The surface this binder covers on the copper(I)-binding protein is a stretch of beta strands rich in methionine and histidine, together with the loops around it. The binder is a 67-residue miniprotein that meets this surface with a long N-terminal loop and parts of three helices.

Target sequence: MQVKSLIGATAALFAMLGAGVHAAVQAAGPAGVQVSGCWVRTMPATLPSSAYFTIKNDADKPVSLKDVDAPAFGMVMMHRTQSNGSTSRMVHVDAVDVPAHGTLQFAPGGYHVMLEQPKSTLKVGTTIPLTLDFGAAGKLDVQCELRPASASAH

Starting binder sequence: RRTRADLTEEERNPVDTPSDDELLRPIREAVLRGETDRAIALAEELRRTTDRPGAIAVVLLNFDGAA

Predicted structure:
Amino acid sequence: MQVKSLIGATAALFAMLGAGVHAAVQAAGPAGVQVSGCWVRTMPATLPSSAYFTIKNDADKPVSLKDVDAPAFGMVMMHRTQSNGSTSRMVHVDAVDVPAHGTLQFAPGGYHVMLEQPKSTLKVGTTIPLTLDFGAAGKLDVQCELRPASASAH
Amino acid sequence: RRTRADLTEEERNPVDTPSDDELLRPIREAVLRGETDRAIALAEELRRTTDRPGAIAVVLLNFDGAA
Repeated sequence: MQVKSLIGATAALFAMLGAGVHAAVQAAGPAGVQVSGCWVRTMPATLPSSAYFTIKNDADKPVSLKDVDAPAFGMVMMHRTQSNGSTSRMVHVDAVDVPAHGTLQFAPGGYHVMLEQPKSTLKVGTTIPLTLDFGAAGKLDVQCELRPASASAH
Repeated sequence: RRTRADLTEEERNPVDTPSDDELLRPIREAVLRGETDRAIALAEELRRTTDRPGAIAVVLLNFDGAA
């Protein structure tokens, strides 16, 4: 039995086990729910920034996003935009429902997370953590890219 | 320190109406032209003196959605 052969087999086993351990991030949140594409439209400290992301619910039952926490900011709120051509408003939402097997986007002109009172200087090109609270279904932690104020979803 | 529970209705549900036009027109025009830096500079200046910070927020957060 050659030592080179044992080292090679052991390294392959660790790689496979390492890949399996990385799935632990998925176990921290509601089953079948994934959040992707999180980014922040970054504004100066005296103006509100906003966060956007996509929620995919692959579960057989609906889930409800009840709250969002962003430790980098002192005030965090969920809104949806309403417009009737002459009046625009942001309506505070207490919960955002995602149907079973559904997808919901937070995108400019729709739902957003308003972020105010940054606790430190925001640096475009870095990431900040958000925690998405689905109530009894659990919480998801995501990293959100800080983008320039001129940024769009695309 | 204020919490979300301390916010007024206007602070929780900010609105931009036609009656805000005199105050916000320069910012809205900059937004419509895609002049992001100008819109931000105008908004920062107005933010220091206005009693309508929510209306500024509505205009600014509707970038990309105002097309």

All structures and outcomes here are computed, and none has been confirmed by experiment. Each design is built on the parent sequence, meaning the best one up to that point, and is compared with it. Substitutions are always in the binder.

If V15Q/I40W is applied to the starting binder, predicted binding goes down sharply. In the parent, loop residue V15 rests against target R89, and I40 in helix 2 lies on target M43 and P44. The variant cannot be placed reliably, so its contacts are unknown. Tryptophan may be too bulky here, but its effect cannot be separated from the glutamine's.

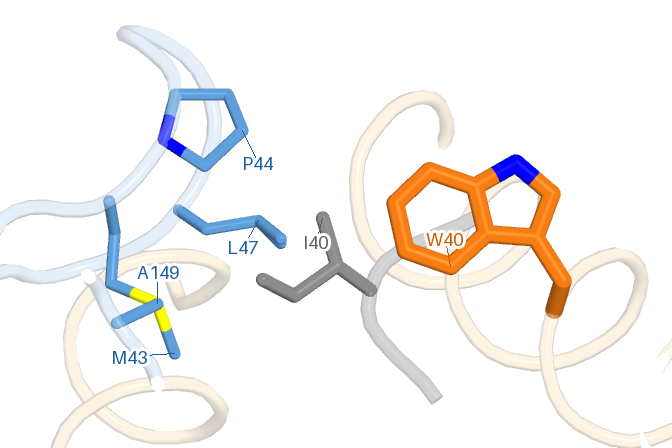
I40W laid onto the parent's pose, with the old side chain in gray, the new one in orange, and target M43, P44, L47 and A149 in blue. In every panel, a dashed line is a polar contact in that particular model; the text counts only contacts that most of the models share.

The V15K/D16A variant is predicted to bind more strongly and becomes the parent sequence. K15 still lies against target R89, and A16 keeps the backbone hydrogen bond to target S88, which needs no particular side chain. Farther off, binder D64 gains a salt bridge with target R41, while binder L61 leaves target S50. The new bridge may help, but the unchanged local contacts do not explain the gain.

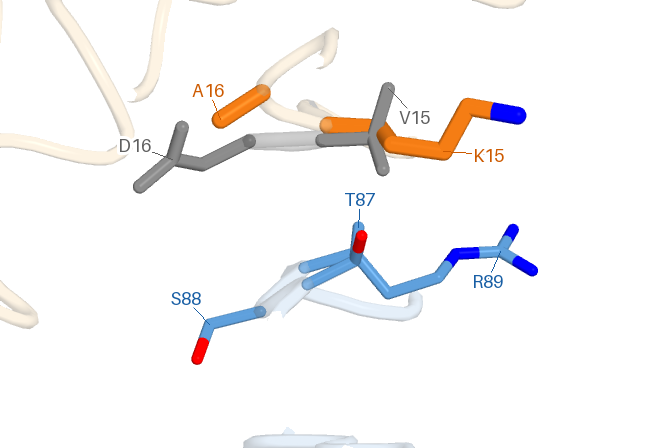
V15K/D16A beside target T87, S88 and R89.

Carrying P14I/I40L/D64E, the binder is expected to attach far less firmly. In the parent, loop residue P14 sits against target H79 and M90 and pairs with the M90 backbone, and I40 touches target P44. D64 in helix 3 bridges to target R41 and hydrogen-bonds to target Y52. No dependable complex emerges for the variant, so lost proline rigidity and a misplaced carboxylate are only possibilities.

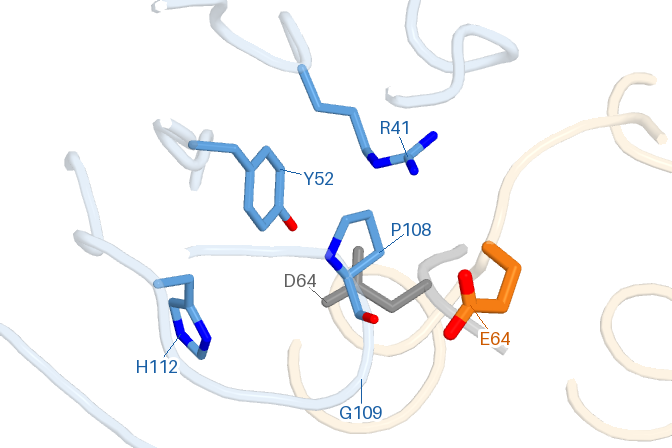
D64E with target R41, Y52, P108, G109 and H112.

The binder with R12Q/N13Y/E44V should, by prediction, bind much less avidly than the parent. Loop positions 12 and 13 give up their hydrogen bonds to target H79 and H92, and Y13 lies instead across target M77, H79 and M114. V44 in helix 2 keeps its contact with target P44 and L47 but cannot hydrogen-bond to T46. The binder shifts, and its R4 loses a salt bridge with target D67. The new aromatic packing apparently cannot replace these polar links.

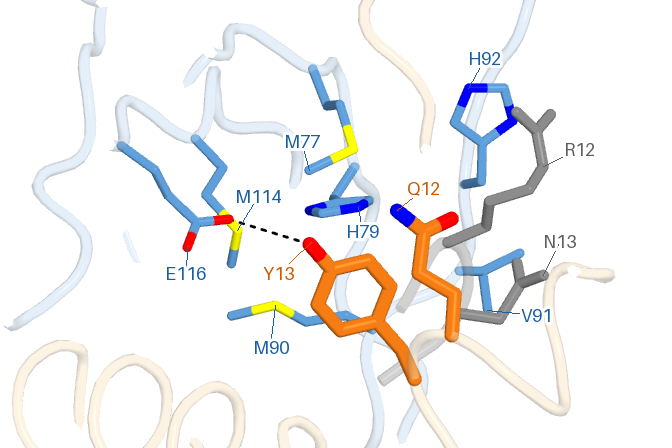
N13Y and R12Q near target M77, H79, H92 and M114.

With R47H/D64V applied, predicted binding stays about flat, and the parent is kept. Position 47 in helix 2 only grazes target T46 and L47 with either side chain. V64 stays against target P108 but loses the bonds to R41 and Y52. The contacts do not explain why that loss costs so little.

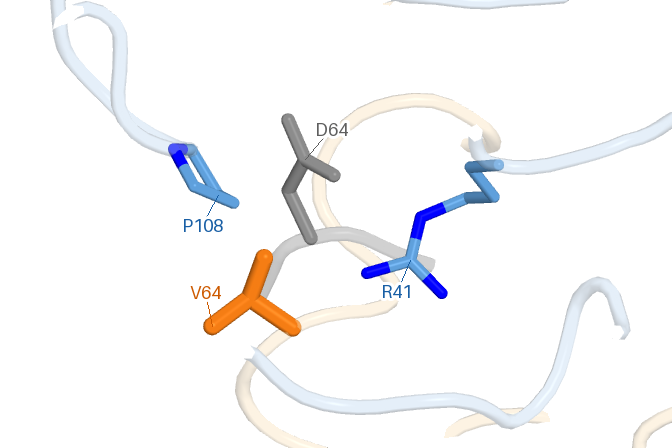
D64V near target R41 and P108, with the old binder laid onto the new pose.

Assessed against the target, the R47I/L60Y/D64E variant is computed to bind far less strongly. Position 47 remains marginal. L60 in helix 3 rests on target S50 and M90, whereas tyrosine finds no stable contact, and E64 leaves target R41, Y52 and P108 for T81. Glutamate preserves the charge, but its extra methylene, or the larger ring at 60, may spoil the fit of this helix.

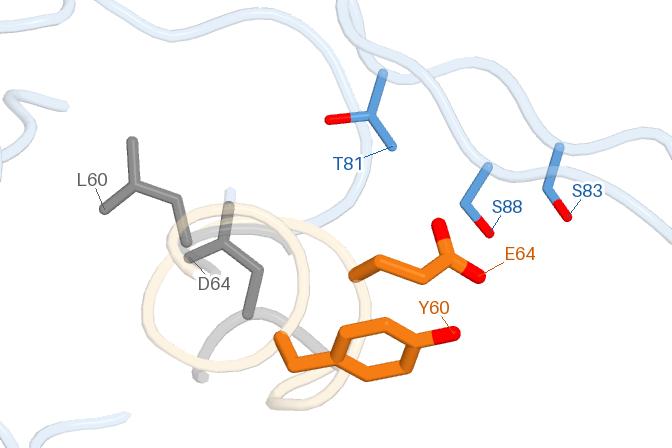
L60Y and D64E near target T81, S83 and S88, with the old binder laid onto the new pose.

Carrying R12Q/R47I/L60G, the binder is predicted to hold on much less firmly. Q12 keeps its backbone hydrogen bond to target H79 and adds contact with M77, while I47 changes little. G60 has no side chain to cover target S50 and M90, and binder F63 comes away from target R41. Glycine also tends to destabilize helices, which makes L60G a plausible cause, though it is not isolated.

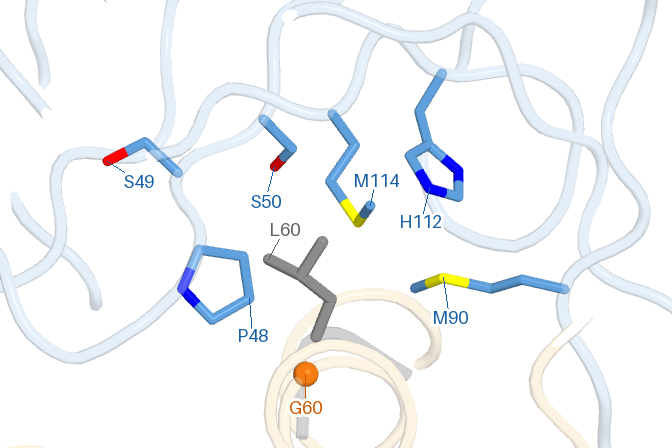
L60G facing target P48, S50, M90, H112 and M114.

The R4K/N13H/F63V binder is expected to bind far less avidly than the parent. In the loop, K4 keeps the salt bridge to target D67 but loses arginine's contact with M75 and its hydrogen bond to the V76 backbone. H13 retains the bond to target H92 and adds some packing. In helix 3, V63 loses the contacts that phenylalanine makes with target R41, M43 and A149, and binder D64 loses its salt bridge. The smaller side chains at 4 and 63 seem unable to span the same surfaces.

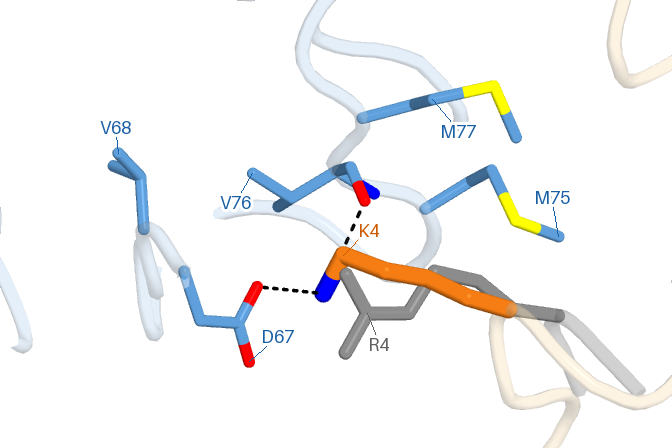
R4K with target D67, M75, V76 and M77.

If K15V/L60I/L61M is applied, predicted binding goes up, and this design becomes the parent. Position 15 returns to valine, still against target R89. I60 trades target S50 and M90 for L47 and a backbone hydrogen bond to R41. M61 keeps target M90 but moves from T81, S88 and R89 to P48, S50, H112 and M114, a patch that may suit its flexible, nonpolar chain. Binder R47 also gains bonds to target T46 and E116, so the benefit could have several sources.

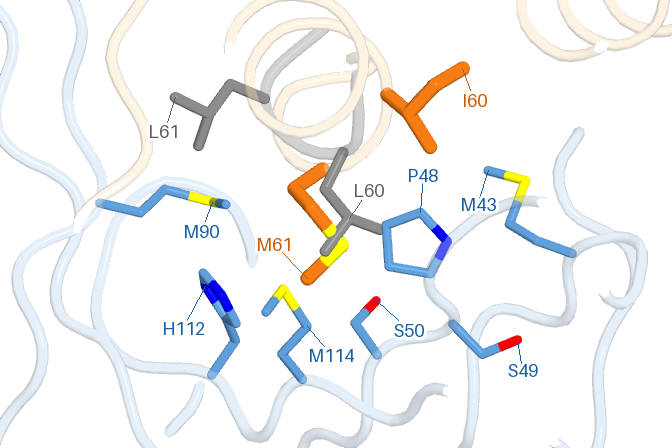
L61M and L60I with target M43, P48, S50, M90, H112 and M114.

The A57H/N62V variant is modelled as binding more strongly, and both substitutions are carried forward. In helix 3, A57 hardly reaches the target, whereas H57 lies against target M114 and E116 and hydrogen-bonds to the latter, as binder R47 gives up its bridge to E116. Position 62 goes from glancing contact to nothing stable. Histidine offers the more visible explanation, though valine could help indirectly. In this new parent, I60 occupies the patch around target S50 and M114, and M61 lies by target T81, S88, R89 and M90.

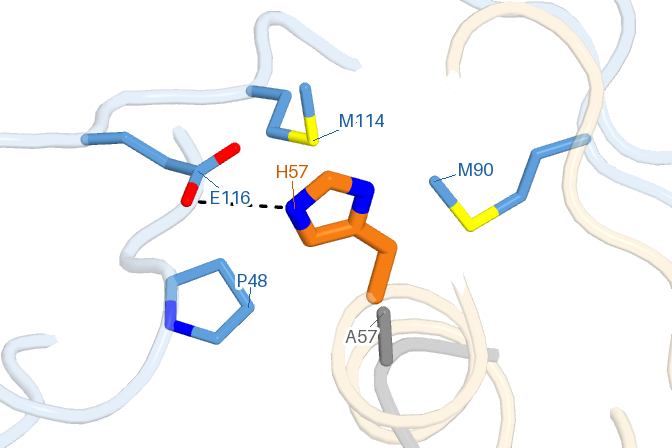
A57H beside target P48, M90, M114 and E116.

With A43L/F63V, the binder is predicted to attach far less firmly. Position 43 in helix 2 touches target L47 either way. V63 still meets target R41 but loses the backbone hydrogen bond to it, along with the contact with M43. Both designs containing F63V fare badly, which suggests that a short, branched side chain is a poor replacement for the ring, although neither tests it alone.

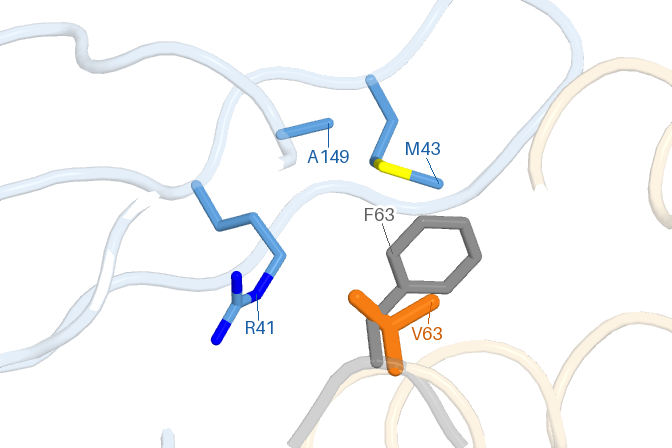
F63V with target R41, M43 and A149.

The binder with R47E/D64T should bind much less avidly, according to the prediction. E47 loses arginine's hydrogen bond to the backbone of target T46. D64 in this parent bonds to target R41, Y52 and the G109 backbone, while T64 keeps only a contact with P108. Polar links vanish from two helices at once, and either loss could matter.

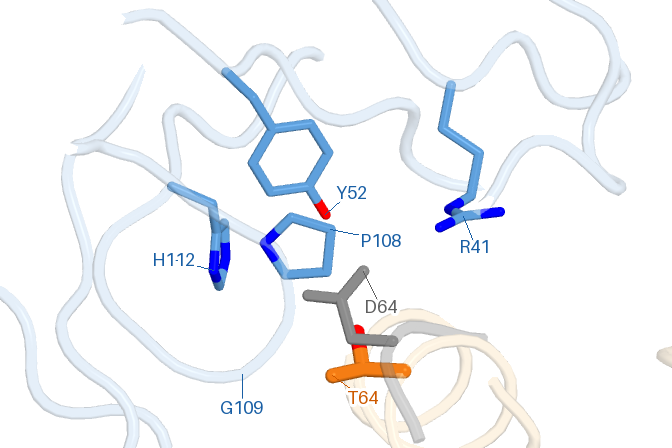
D64T among target R41, Y52, P108 and G109.

Applying D64V/A67Q sends predicted binding steeply down. The terminal Q67 gains contact with target P108, where alanine only skims target S88, but V64 loses all of aspartate's polar bonds. D64V is tolerated alongside R47H in the earlier parent, so its cost may depend on the accompanying substitution or on the fuller network that D64 now makes.

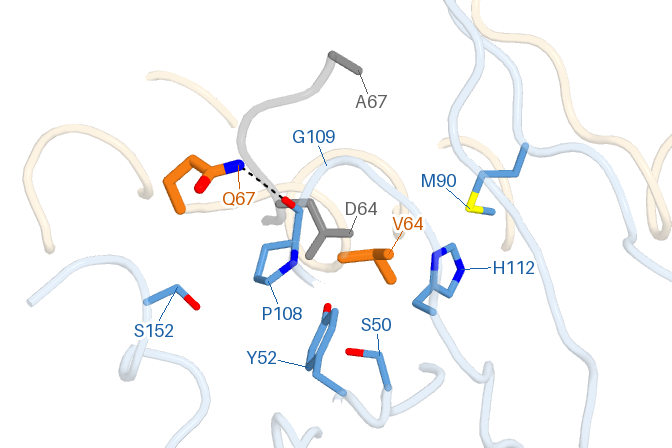
D64V/A67Q near target Y52, P108 and G109, with the old binder laid onto the new pose.

The E44W/D64V variant is computed to bind far less strongly than the parent. It removes the D64 carboxylate together with E44, which hydrogen-bonds to target T46 and rests on L47. The predicted placement is too uncertain to say what either new side chain does.

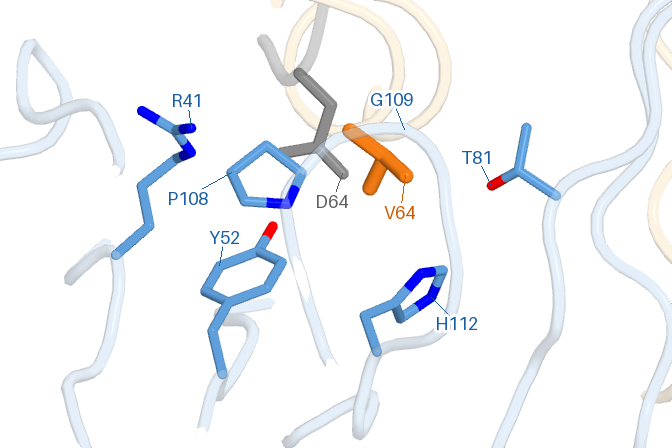
D64V laid onto the parent's pose, with target R41, Y52, P108 and G109.

Carrying I40L/M61F, the binder is expected to attach less firmly. L40 keeps target P44 and A149 and adds M43, and F61 touches the same residues as methionine. The losses lie elsewhere: binder L7 and R12 leave target M77, and binder R47 loses its bond to target T46. Binder R1 also approaches the like-charged target K119. The altered shapes may unsettle how the whole binder sits.

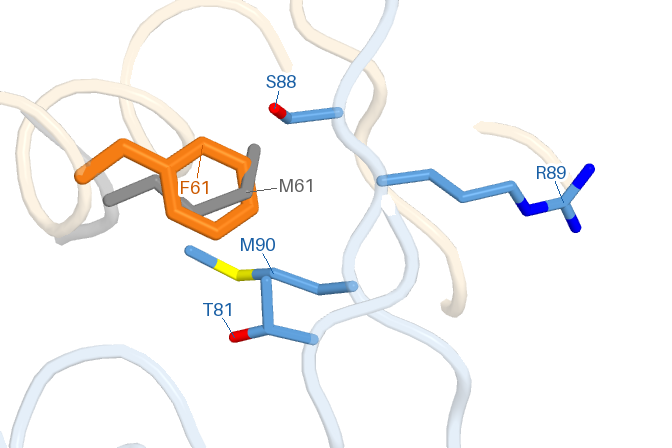
M61F against target T81, S88, R89 and M90.

The A16T/M61D/A66K binder is predicted to bind less avidly than the parent. T16 adds a hydrogen bond to target S88, while K66 in the tail trades a backbone bond to S88 for contact with target G109. D61 hydrogen-bonds to target T81 but no longer covers S88 and R89, and binder I60 slips off target M90. Placing a charge against methionine may cost more than the new bonds return.

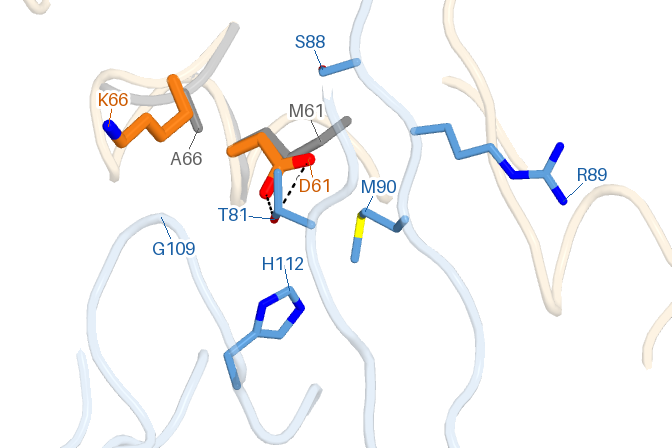
M61D and A66K with target T81, S88, M90 and G109.

If V58A/A66G is applied, modelled binding goes down. Position 58 in helix 3 only brushes target M90 before and after, and G66 loses the backbone hydrogen bond to target S88. Binder P18, R47 and I56 also lose packing against the target's loops. A more flexible tail could contribute, but the contacts give only a partial explanation.

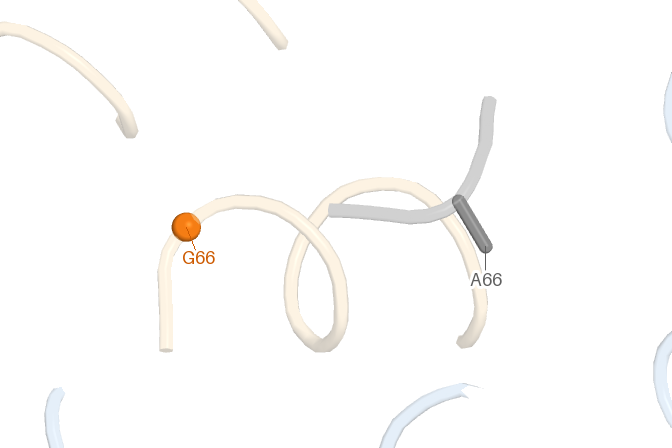
A66G with the old binder laid onto the new pose and no target residue close enough to draw.

The L7Y/I40E variant is predicted to bind about as strongly as the parent, which stays in place. In the loop, Y7 keeps target M75 and exchanges contact with M77 for a hydrogen bond to E116. E40 lies on target P44 and A149 as isoleucine does, perhaps using its methylene groups while the charge stays in solvent.

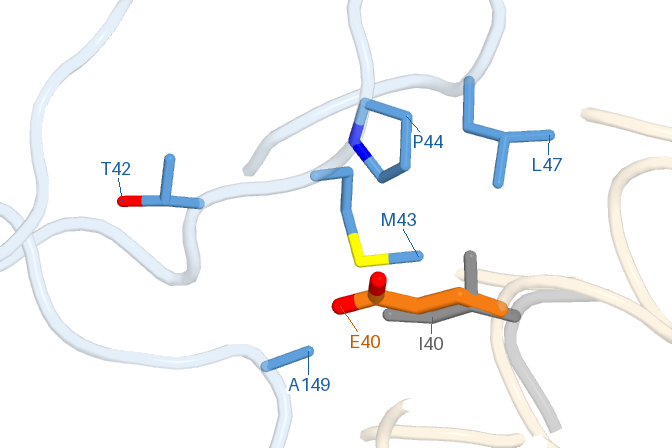
I40E beside target M43, P44, L47 and A149.

Carrying R4K/L7G/T36N, the binder is expected to attach less firmly. Neither K4 nor G7 holds a stable contact, so the loop lets go of target D67, M75, V76 and M77. N36 in helix 2 keeps target S150 but loses A149. The binder shifts, and its R12 and N13 lose their bonds to target H79 and H92, which suggests that the front of the loop helps position the rest.

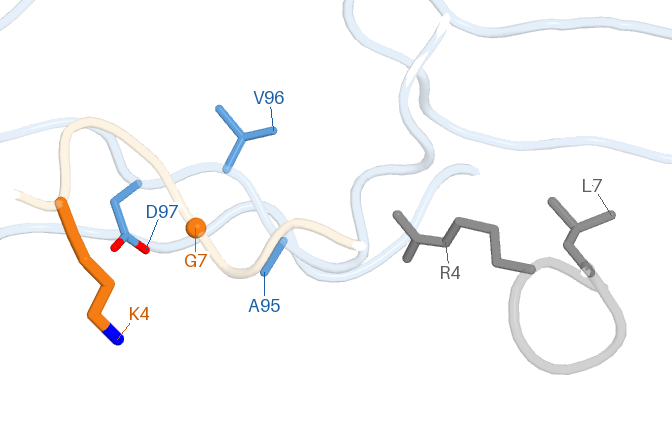
R4K and L7G near target A95, V96 and D97, with the old binder laid onto the new pose.

The best design overall is the one that introduces A57H/N62V. It differs from the start by D16A/A57H/L60I/L61M/N62V and is predicted to bind far better, with a confidently modelled interface.

Final binder sequence: RRTRADLTEEERNPVATPSDDELLRPIREAVLRGETDRAIALAEELRRTTDRPGAIHVVIMVFDGAA

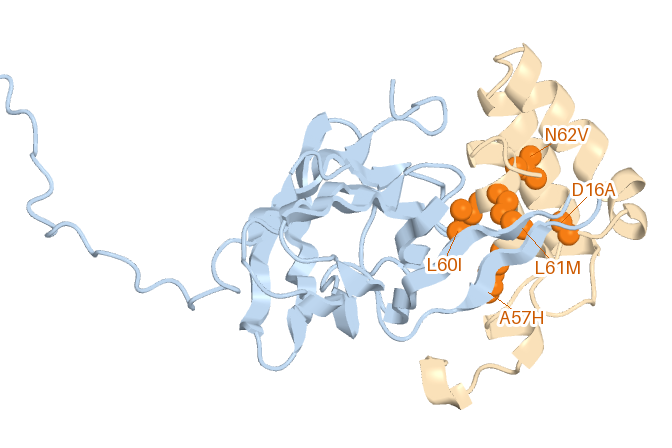
The final complex, with the target in pale blue, the binder in pale orange, and side chains that differ from the start as orange spheres.

The predictions favor a binder whose helix 3 combines nonpolar packing with well-placed polar groups. Since every design changes several residues, the preference at any one position is an inference. I60 and M61 supply medium-sized hydrophobic side chains around target M90, H57 reaches target M114 and E116, and F63 lays a ring against target R41 and M43. Position 64 is best served by aspartate, whose short carboxylate meets target R41, Y52 and G109.

Outside that helix, the favored loop has arginine at 4 for target D67 and the V76 backbone, a sizeable side chain at 7 over target M75, and hydrogen bonds from positions 12 to 16 to target H79, H92, M90 and S88. In helix 2, E44 and R47 provide polar partners for target T46. There is some latitude for valine or lysine at 15, tyrosine at 7 and glutamate at 40. The predictions argue against glycine or tyrosine at 60, aspartate or phenylalanine at 61, valine at 63 and glycine at 7. They also disfavor designs containing R4K or D64E, which keep the charge but lose contacts that the original side chain makes.